The target was an EthD domain-containing protein from Ustilaginaceae.

Target sequence: MSTSESSSSPGKWTNGIKLSIYFKKKDALNDEQFSQYYANIHAALAGPVLLRHGCISYTQFHCMSDKARPSVATIFGPDALSPHNPMQVMPYDGCSSFVFASLQDAQGFFKDPETVSVLASDSLTFTDPATMQVTIGYELVAIHDGHAQHN

Starting minibinder sequence: MFFGEIHPMTIEDLDESYENSMKSLEKPYREMVEREYGKEEADRQVKELKEALKELYFKFKKILEEERQ

Predicted starting complex, target first:
């Protein structure tokens, strides 16, 4: 970028692209079963394969599905989710986020035979694949562990 | 698959997933933890994860068996 060195920034860009995959839990599971499998088993299976493809960051977002509405009301007020307001709780139970240096690294991970044969199959045990939604973009970290990040 | 055909999980699918996951905990997961934290920590983590996987597998299998009825 021709302007990057001439200006300071209130944050640091991660060196890569961020891919986030959202999904709902399998209907038959309760929230605890979903979260325990996702955090403990699926994360353990994914880590080595992700590292093999140069994954910079892998995080799991465990949605507070049963507490989301009262929690949002606590934060934003009791009318935040009323039908007259545009704010809505997203209909997901989890989100896996990955940062890769390039689209090619991400593609390599998702085409890896272990991803296809182990990780994709594993995701079917605890998620509803028909609910999958994806975002992709760039992440700026303005605060980390309570400290402002400056470029 | 992420972009492939979606079908209901069968008990055979669950059994295959379980077997593959158990193998992956021994390799490459154990190797990754051993490299970073040593053999004792890798043994502890893999044992704990295998126990958790086994418990969850039987719960999931029971759910699938009841749905088939």

Every structure and every effect on binding described here was computed, not measured.

The first step was P28S, in the binder's first helix, where the proline had rested against target P48 and E114. Predicted binding improved greatly, and this design became the template, the best so far and the base for further edits. The serine kept the contact with target P48 and formed a hydrogen bond to E114. Elsewhere, binder S17 and S24 met target S121 and V118, and binder L49 moved from target N40 to A44. The hydroxyl probably helped, and removing a proline, which interrupts helical hydrogen bonding, may also have let the helix settle against the target.

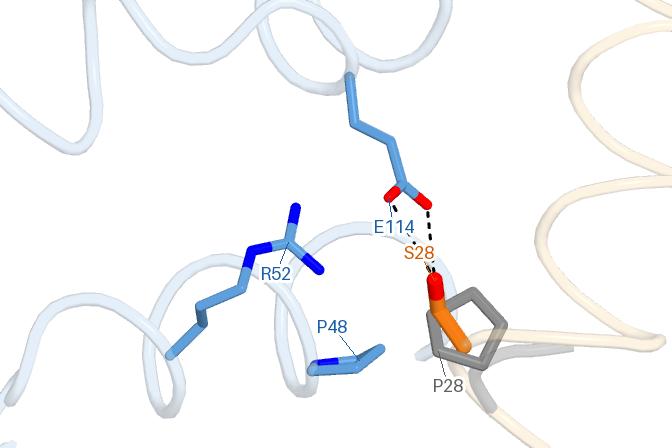
P28S beside target P48, R52 and E114, with the old side chain gray, the new one orange and target residues blue. Here and below, any dashes link polar atoms that lie close in one sampled model; the text counts only contacts that most of the models share.

Next came M1Q and S21F. Binder M1, in the N-terminal loop, had grazed target A120, S123 and M132, while S21 in the first helix lay against target L45. The variant ranked far lower and was dropped. It could not be placed on the target with confidence, so there were no new contacts to interpret. A phenyl ring may have been too large for the serine's space, although the edits were not tested separately.

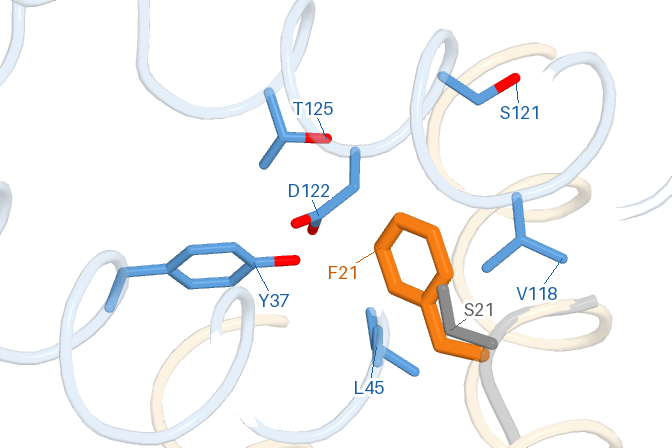
S21F among target Y37, L45, V118, S121, D122 and T125.

F2K and S17T changed a loop residue that touched target A120 and a first-helix residue that touched target S121. Predicted binding was essentially unchanged, and the template stayed. The lysine only brushed target A120, whereas the threonine hydrogen-bonded to target S121 and reached D122 and T125. Either both edits mattered little or their effects cancelled.

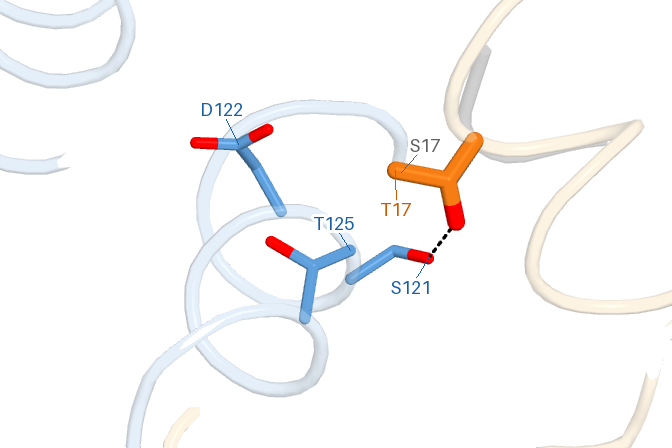
S17T with target S121, D122 and T125.

F2K was then paired with M9F, replacing the loop residues that met target A120 and target L124 and T125, respectively. This design ranked level with the template and was not kept. The lysine had no stable partner, and binder F9 covered the same residues as the methionine. Position 2 therefore seemed dispensable, while position 9 appeared to accept another large hydrophobic side chain.

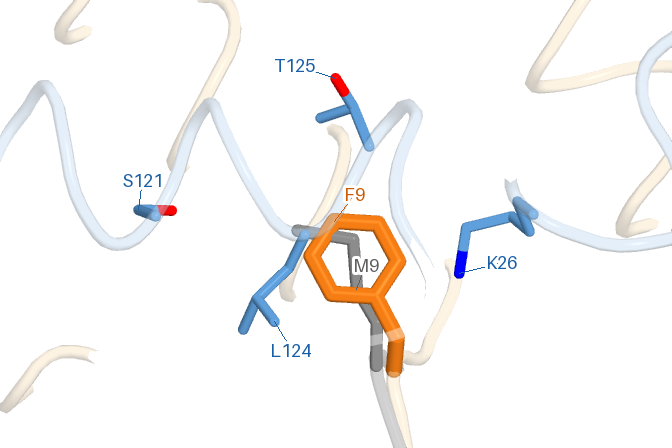
M9F with target K26, S121, L124 and T125.

S28Y replaced the serine that touched target P48 and hydrogen-bonded to E114. Predicted binding was sharply reduced, so the serine stayed. The tyrosine reached both target residues but made no such bond. Binder S24 also lost target V118, while binder M32 gained target G47. Tyrosine carries its hydroxyl much farther from the backbone than serine does, so the ring probably misplaced that group and pushed the helix aside.

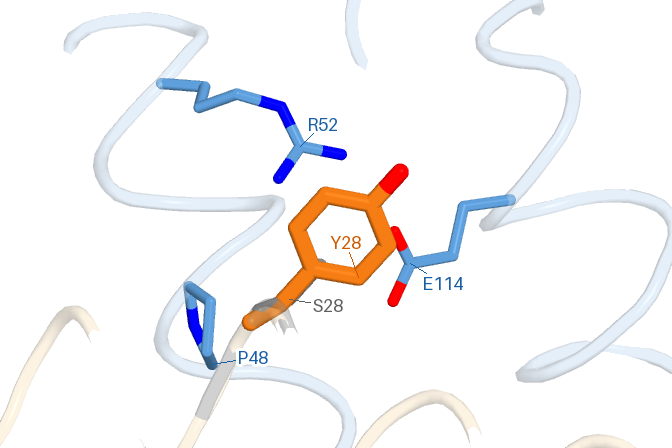
S28Y with target P48, R52 and E114.

The following step combined Y29L and I63F. In the first helix, Y29 had covered target A44 and P48; in the second, I63 lay at the edge of target A28 and L29. The pair ranked far below the template and was discarded. The new leucine held only target P48, and the phenylalanine skimmed target Q33. A flat ring suits a surface of small nonpolar side chains, so losing the tyrosine was the likelier cause, though I63F may have contributed.

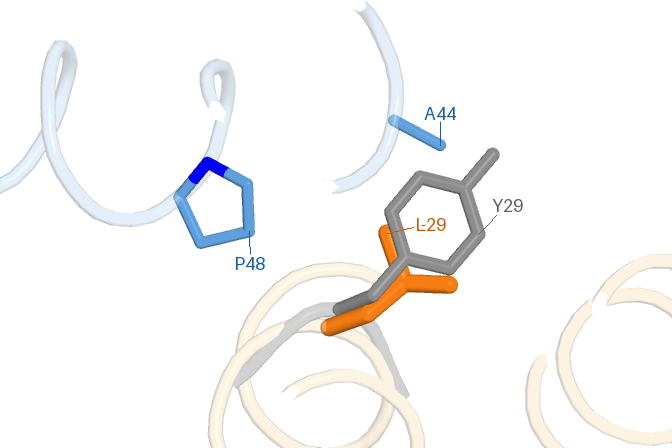
Binder Y29L with target A44 and P48.

N20K and L56F were made together. Binder N20, in the first helix, had faint contact with target S117 and V118, and L56, in the second, sat against target Y37 and I41. Predicted binding improved, and both edits entered the template. The lysine remained peripheral, but the phenylalanine added target Q36 to the leucine's partners, and binder S17 formed a hydrogen bond to target S121. Wider coverage of the target helix by the ring was a plausible reason, although neither edit was isolated.

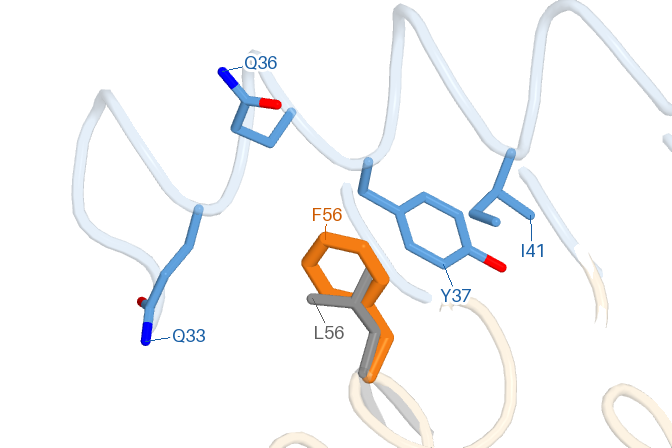
L56F with target Q33, Q36, Y37 and I41.

Y29T and F56H then replaced two aromatic residues, one lying over target A44 and P48, the other over target Q36, Y37 and I41. The result ranked much lower and was set aside. The threonine lost target P48 but hydrogen-bonded to the backbone of A44. The histidine now met target L29, Y37 and T125, hydrogen-bonding to the last, while binder F60 lost target L29 and Y37. Binder M32 gained target G47, and binder L49 and A52 gained target I41. The new interactions apparently could not repay the lost aromatic packing.

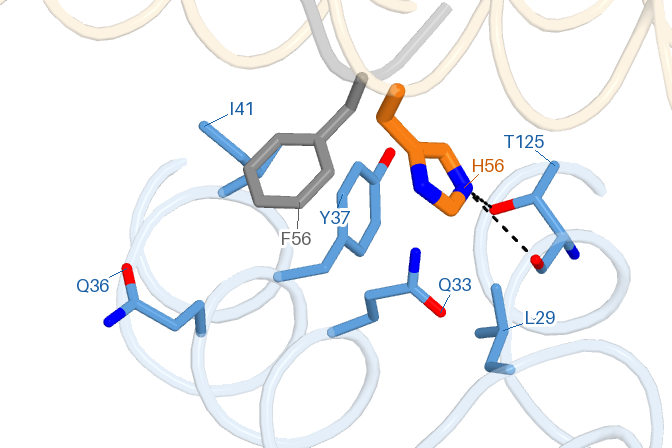
F56H among target L29, Q33, Q36, Y37, I41 and T125.

F56W and K59L both fell in the second helix, where F56 touched target Q36, Y37 and I41 and binder K59 had no consistent partner. This design ranked higher and became the template. The tryptophan kept the phenylalanine's contacts and extended to target Q33, which the leucine also grazed, and binder I63 settled against target A28. The larger indole ring probably covered this helical surface more fully, though the leucine, a good helix former, may have shared the credit.

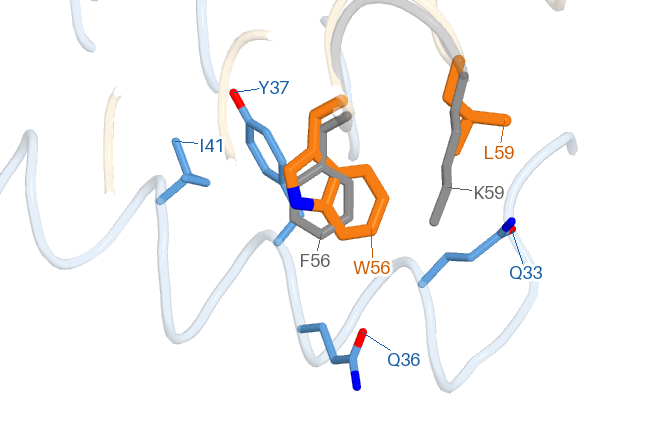
F56W and K59L with target Q33, Q36, Y37 and I41.

The next edits were F2I, at a residue then touching target L119 and A120, and S21D, next to target L45. Predicted binding hardly moved, and neither was retained. The isoleucine kept only target A120. The aspartate met target L45 and D122, and binder K20 exchanged its packing against target S117 for a hydrogen bond. Placing two carboxylates close together would normally be unfavorable, and the contacts did not explain why it was tolerated here.

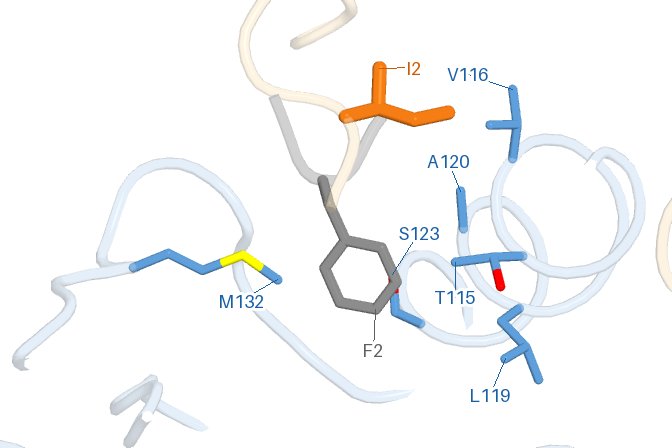
F2I with target T115, V116, L119, A120, S123 and M132.

Y29N and W56T changed the tyrosine over target A44 and P48 and the tryptophan spanning target Q33, Q36, Y37 and I41. Predicted binding was reduced, and the template stood. The asparagine made only a hydrogen bond to the backbone of target A44, and the threonine reached only target Y37, although binder L59 moved onto target Q33. Again, smaller polar residues seemed poor substitutes for broad rings.

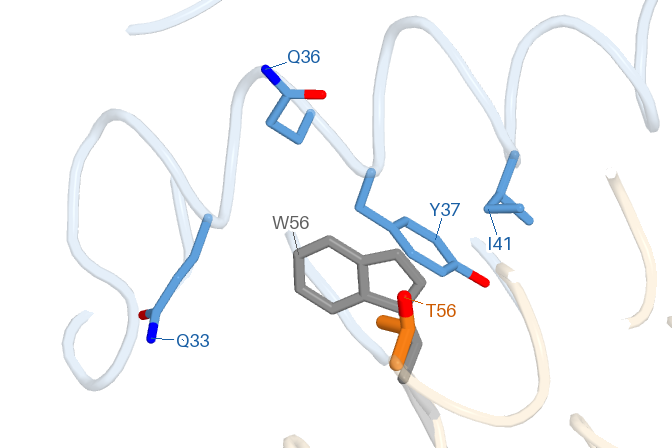
W56T with target Q33, Q36, Y37 and I41.

F2L and E67D lay at opposite ends of the binder, where F2 met target L119 and A120 and E67, late in the second helix, just reached target K26 and A28. The ranking was about the same, so the template was kept. Neither new residue held a lasting contact, suggesting that these positions contributed little.

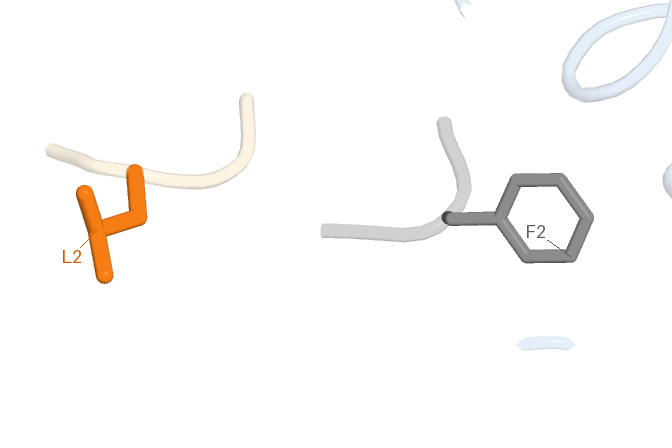
F2L, with the old binder laid onto the new pose and no target residue near enough to draw.

K20R, made alone, replaced the lysine resting on target S117. It left predicted binding unchanged and was not adopted. The arginine kept that contact and added a hydrogen bond to the same residue's backbone. At the edge of an interface, such a bond may do little more than replace one with water.

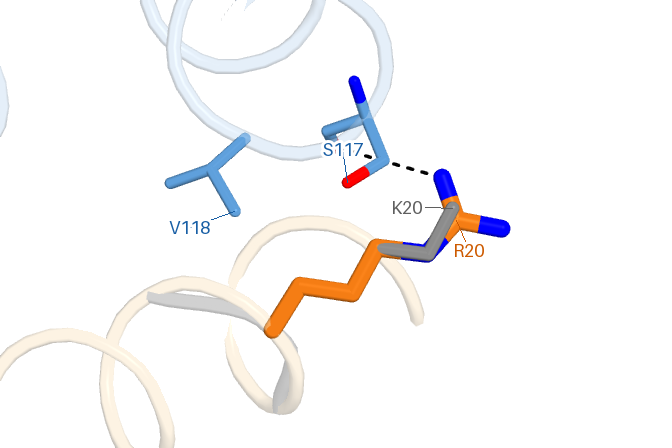
K20R with target S117 and V118.

I6L altered the loop residue lying against target P129 and A130. The variant ranked alongside the template, which remained in place. The leucine held target P129 but lost A130, so a similar hydrophobic side chain seemed sufficient.

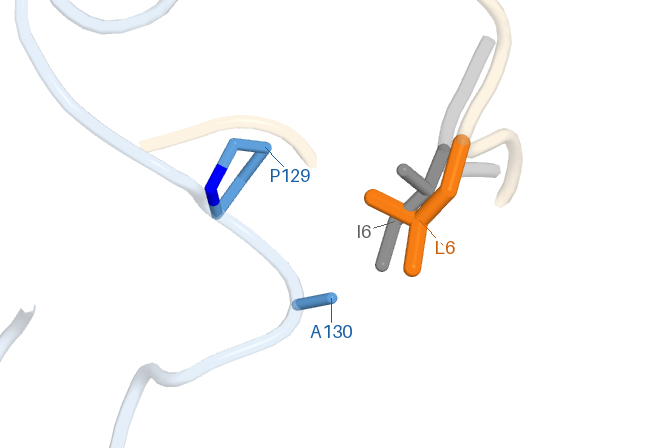
I6L with target P129 and A130.

M9G and W56L replaced the methionine on target L124 and T125 and the tryptophan on target Q33, Q36, Y37 and I41. The design ranked lower and was dropped. The glycine merely approached target K26, and the leucine kept only target Y37 and I41. Binder L14 and L53 picked up target T125 and Y37, while binder K20 lost target S117. Both edits removed nonpolar surface, and glycine may also have loosened the loop, so either could have been responsible.

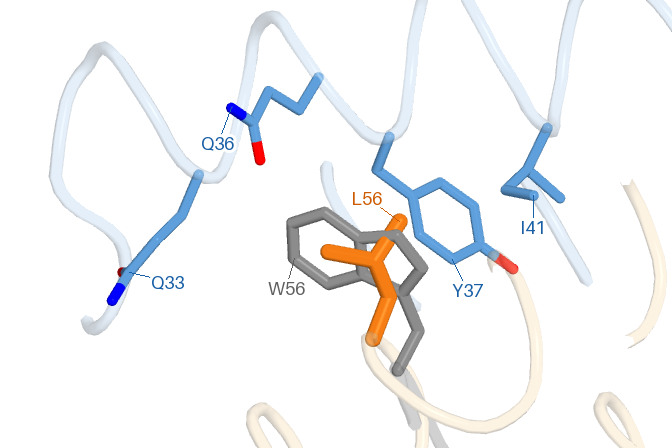
W56L with target Q33, Q36, Y37 and I41.

M1E and M32E followed. Binder M1 had grazed target A120, and M32, in the first helix, had leaned on target P48 and L51. Predicted binding held steady, and the edits were not carried forward. Binder E1 brushed target V116, while binder E32 kept the methionine's partners, perhaps because glutamate's methylene groups can pack while its charge faces water.

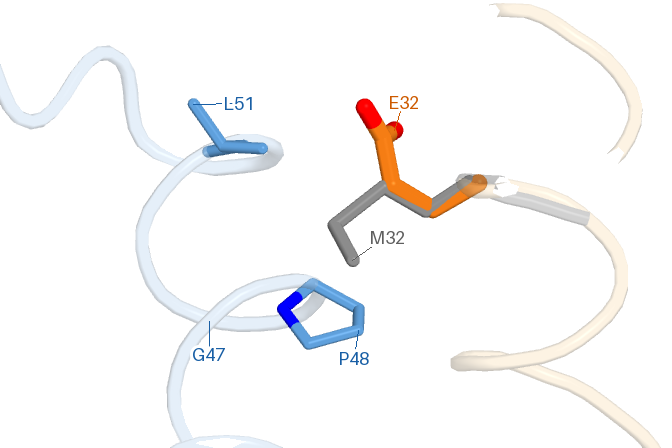
M32E with target G47, P48 and L51.

In the second helix, L49F and F60Y changed the leucine against target A44 and the phenylalanine among target L29, Y37 and T125. Together they reduced predicted binding and were discarded. Binder F49 added target N40, but binder Y60 lost target Y37 and binder W56 lost target I41. The extra bulk at 49 or the hydroxyl at 60 may have disturbed the fit of the helix.

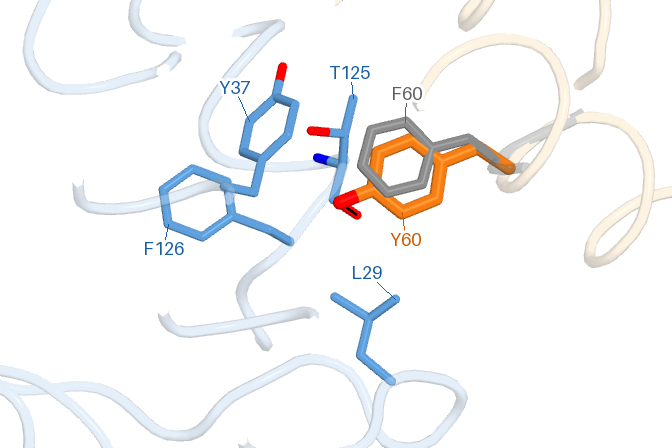
F60Y with target L29, Y37, T125 and F126.

L25Y and M32L edited first-helix residues that touched target L45 and target P48 and L51, respectively. There was no clear change in rank, and the template stayed. The tyrosine kept target L45, added A44 and hydrogen-bonded to the backbone of I41, while the leucine preserved the methionine's contacts. Binder K20 gained a hydrogen bond to target S117, but binder L53 lost target I41, so gains and losses may have balanced.

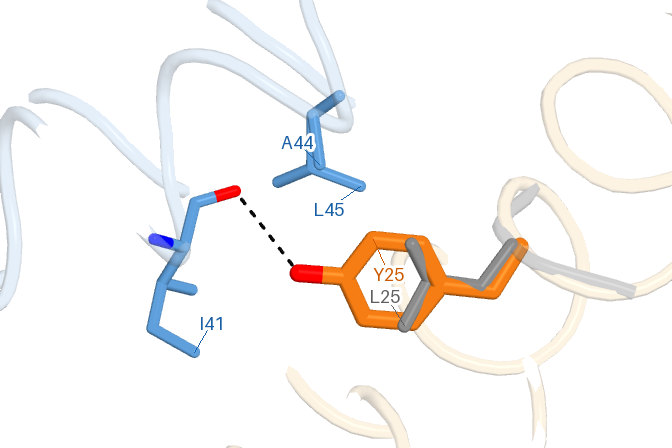
L25Y with target I41, A44 and L45.

S17H and I63L replaced the serine hydrogen-bonded to target S121 and the isoleucine against target A28. Predicted binding was about the same, and neither edit was kept. The histidine touched and hydrogen-bonded to target S121 and D122, the leucine retained target A28, and binder K20 lost target S117. As with S17T, extra polar contacts here brought no evident benefit.

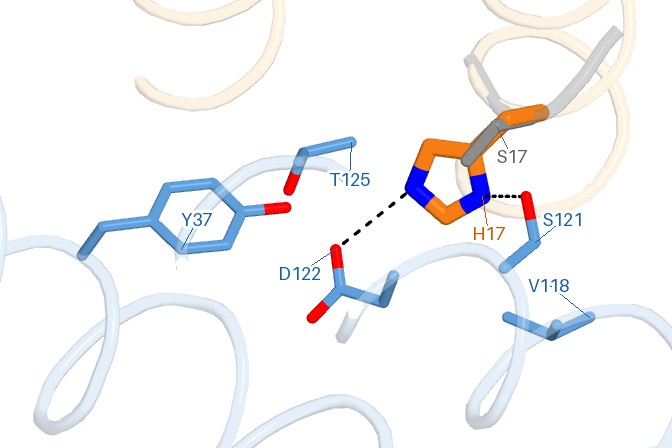
S17H with target Y37, V118, S121, D122 and T125.

The best design overall carried N20K, P28S, L56W (by way of L56F) and K59L. It ranked far higher than the start, and its interface was predicted with confidence.

Final sequence: MFFGEIHPMTIEDLDESYEKSMKSLEKSYREMVEREYGKEEADRQVKELKEALKEWYFLFKKILEEERQ

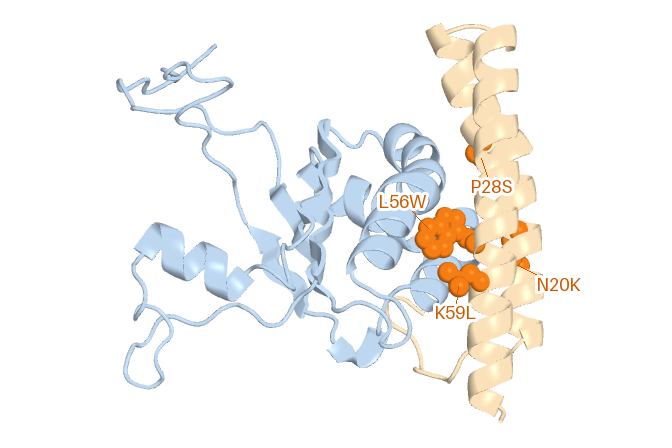
The final complex, with the target pale blue, the binder pale orange and side chains that differ from the start as orange spheres.

The predictions favored a binder that laid two helices across the target with well-fitted, largely nonpolar contacts. On the first helix, the clearest preference was for a small hydrogen-bonding residue, serine, at position 28, facing target P48 and E114; proline and tyrosine ranked far lower. Evidence from paired edits also favored tyrosine at 29, over target A44 and P48, and a large aromatic residue at 56, with tryptophan in the best design spanning target Q33, Q36, Y37 and I41. Binder L49 and F60 were best left as they were, and a large hydrophobic residue at 9 appeared to suit target L124 and T125.

Binder positions 2, 6, 17, 20, 25 and 32 tolerated the alternatives tried, and added hydrogen bonds did not by themselves improve predicted binding. The predictions argued against bulk at 28 and probably at 21, and against exchanging the rings at 29 and 56 for smaller or more polar side chains.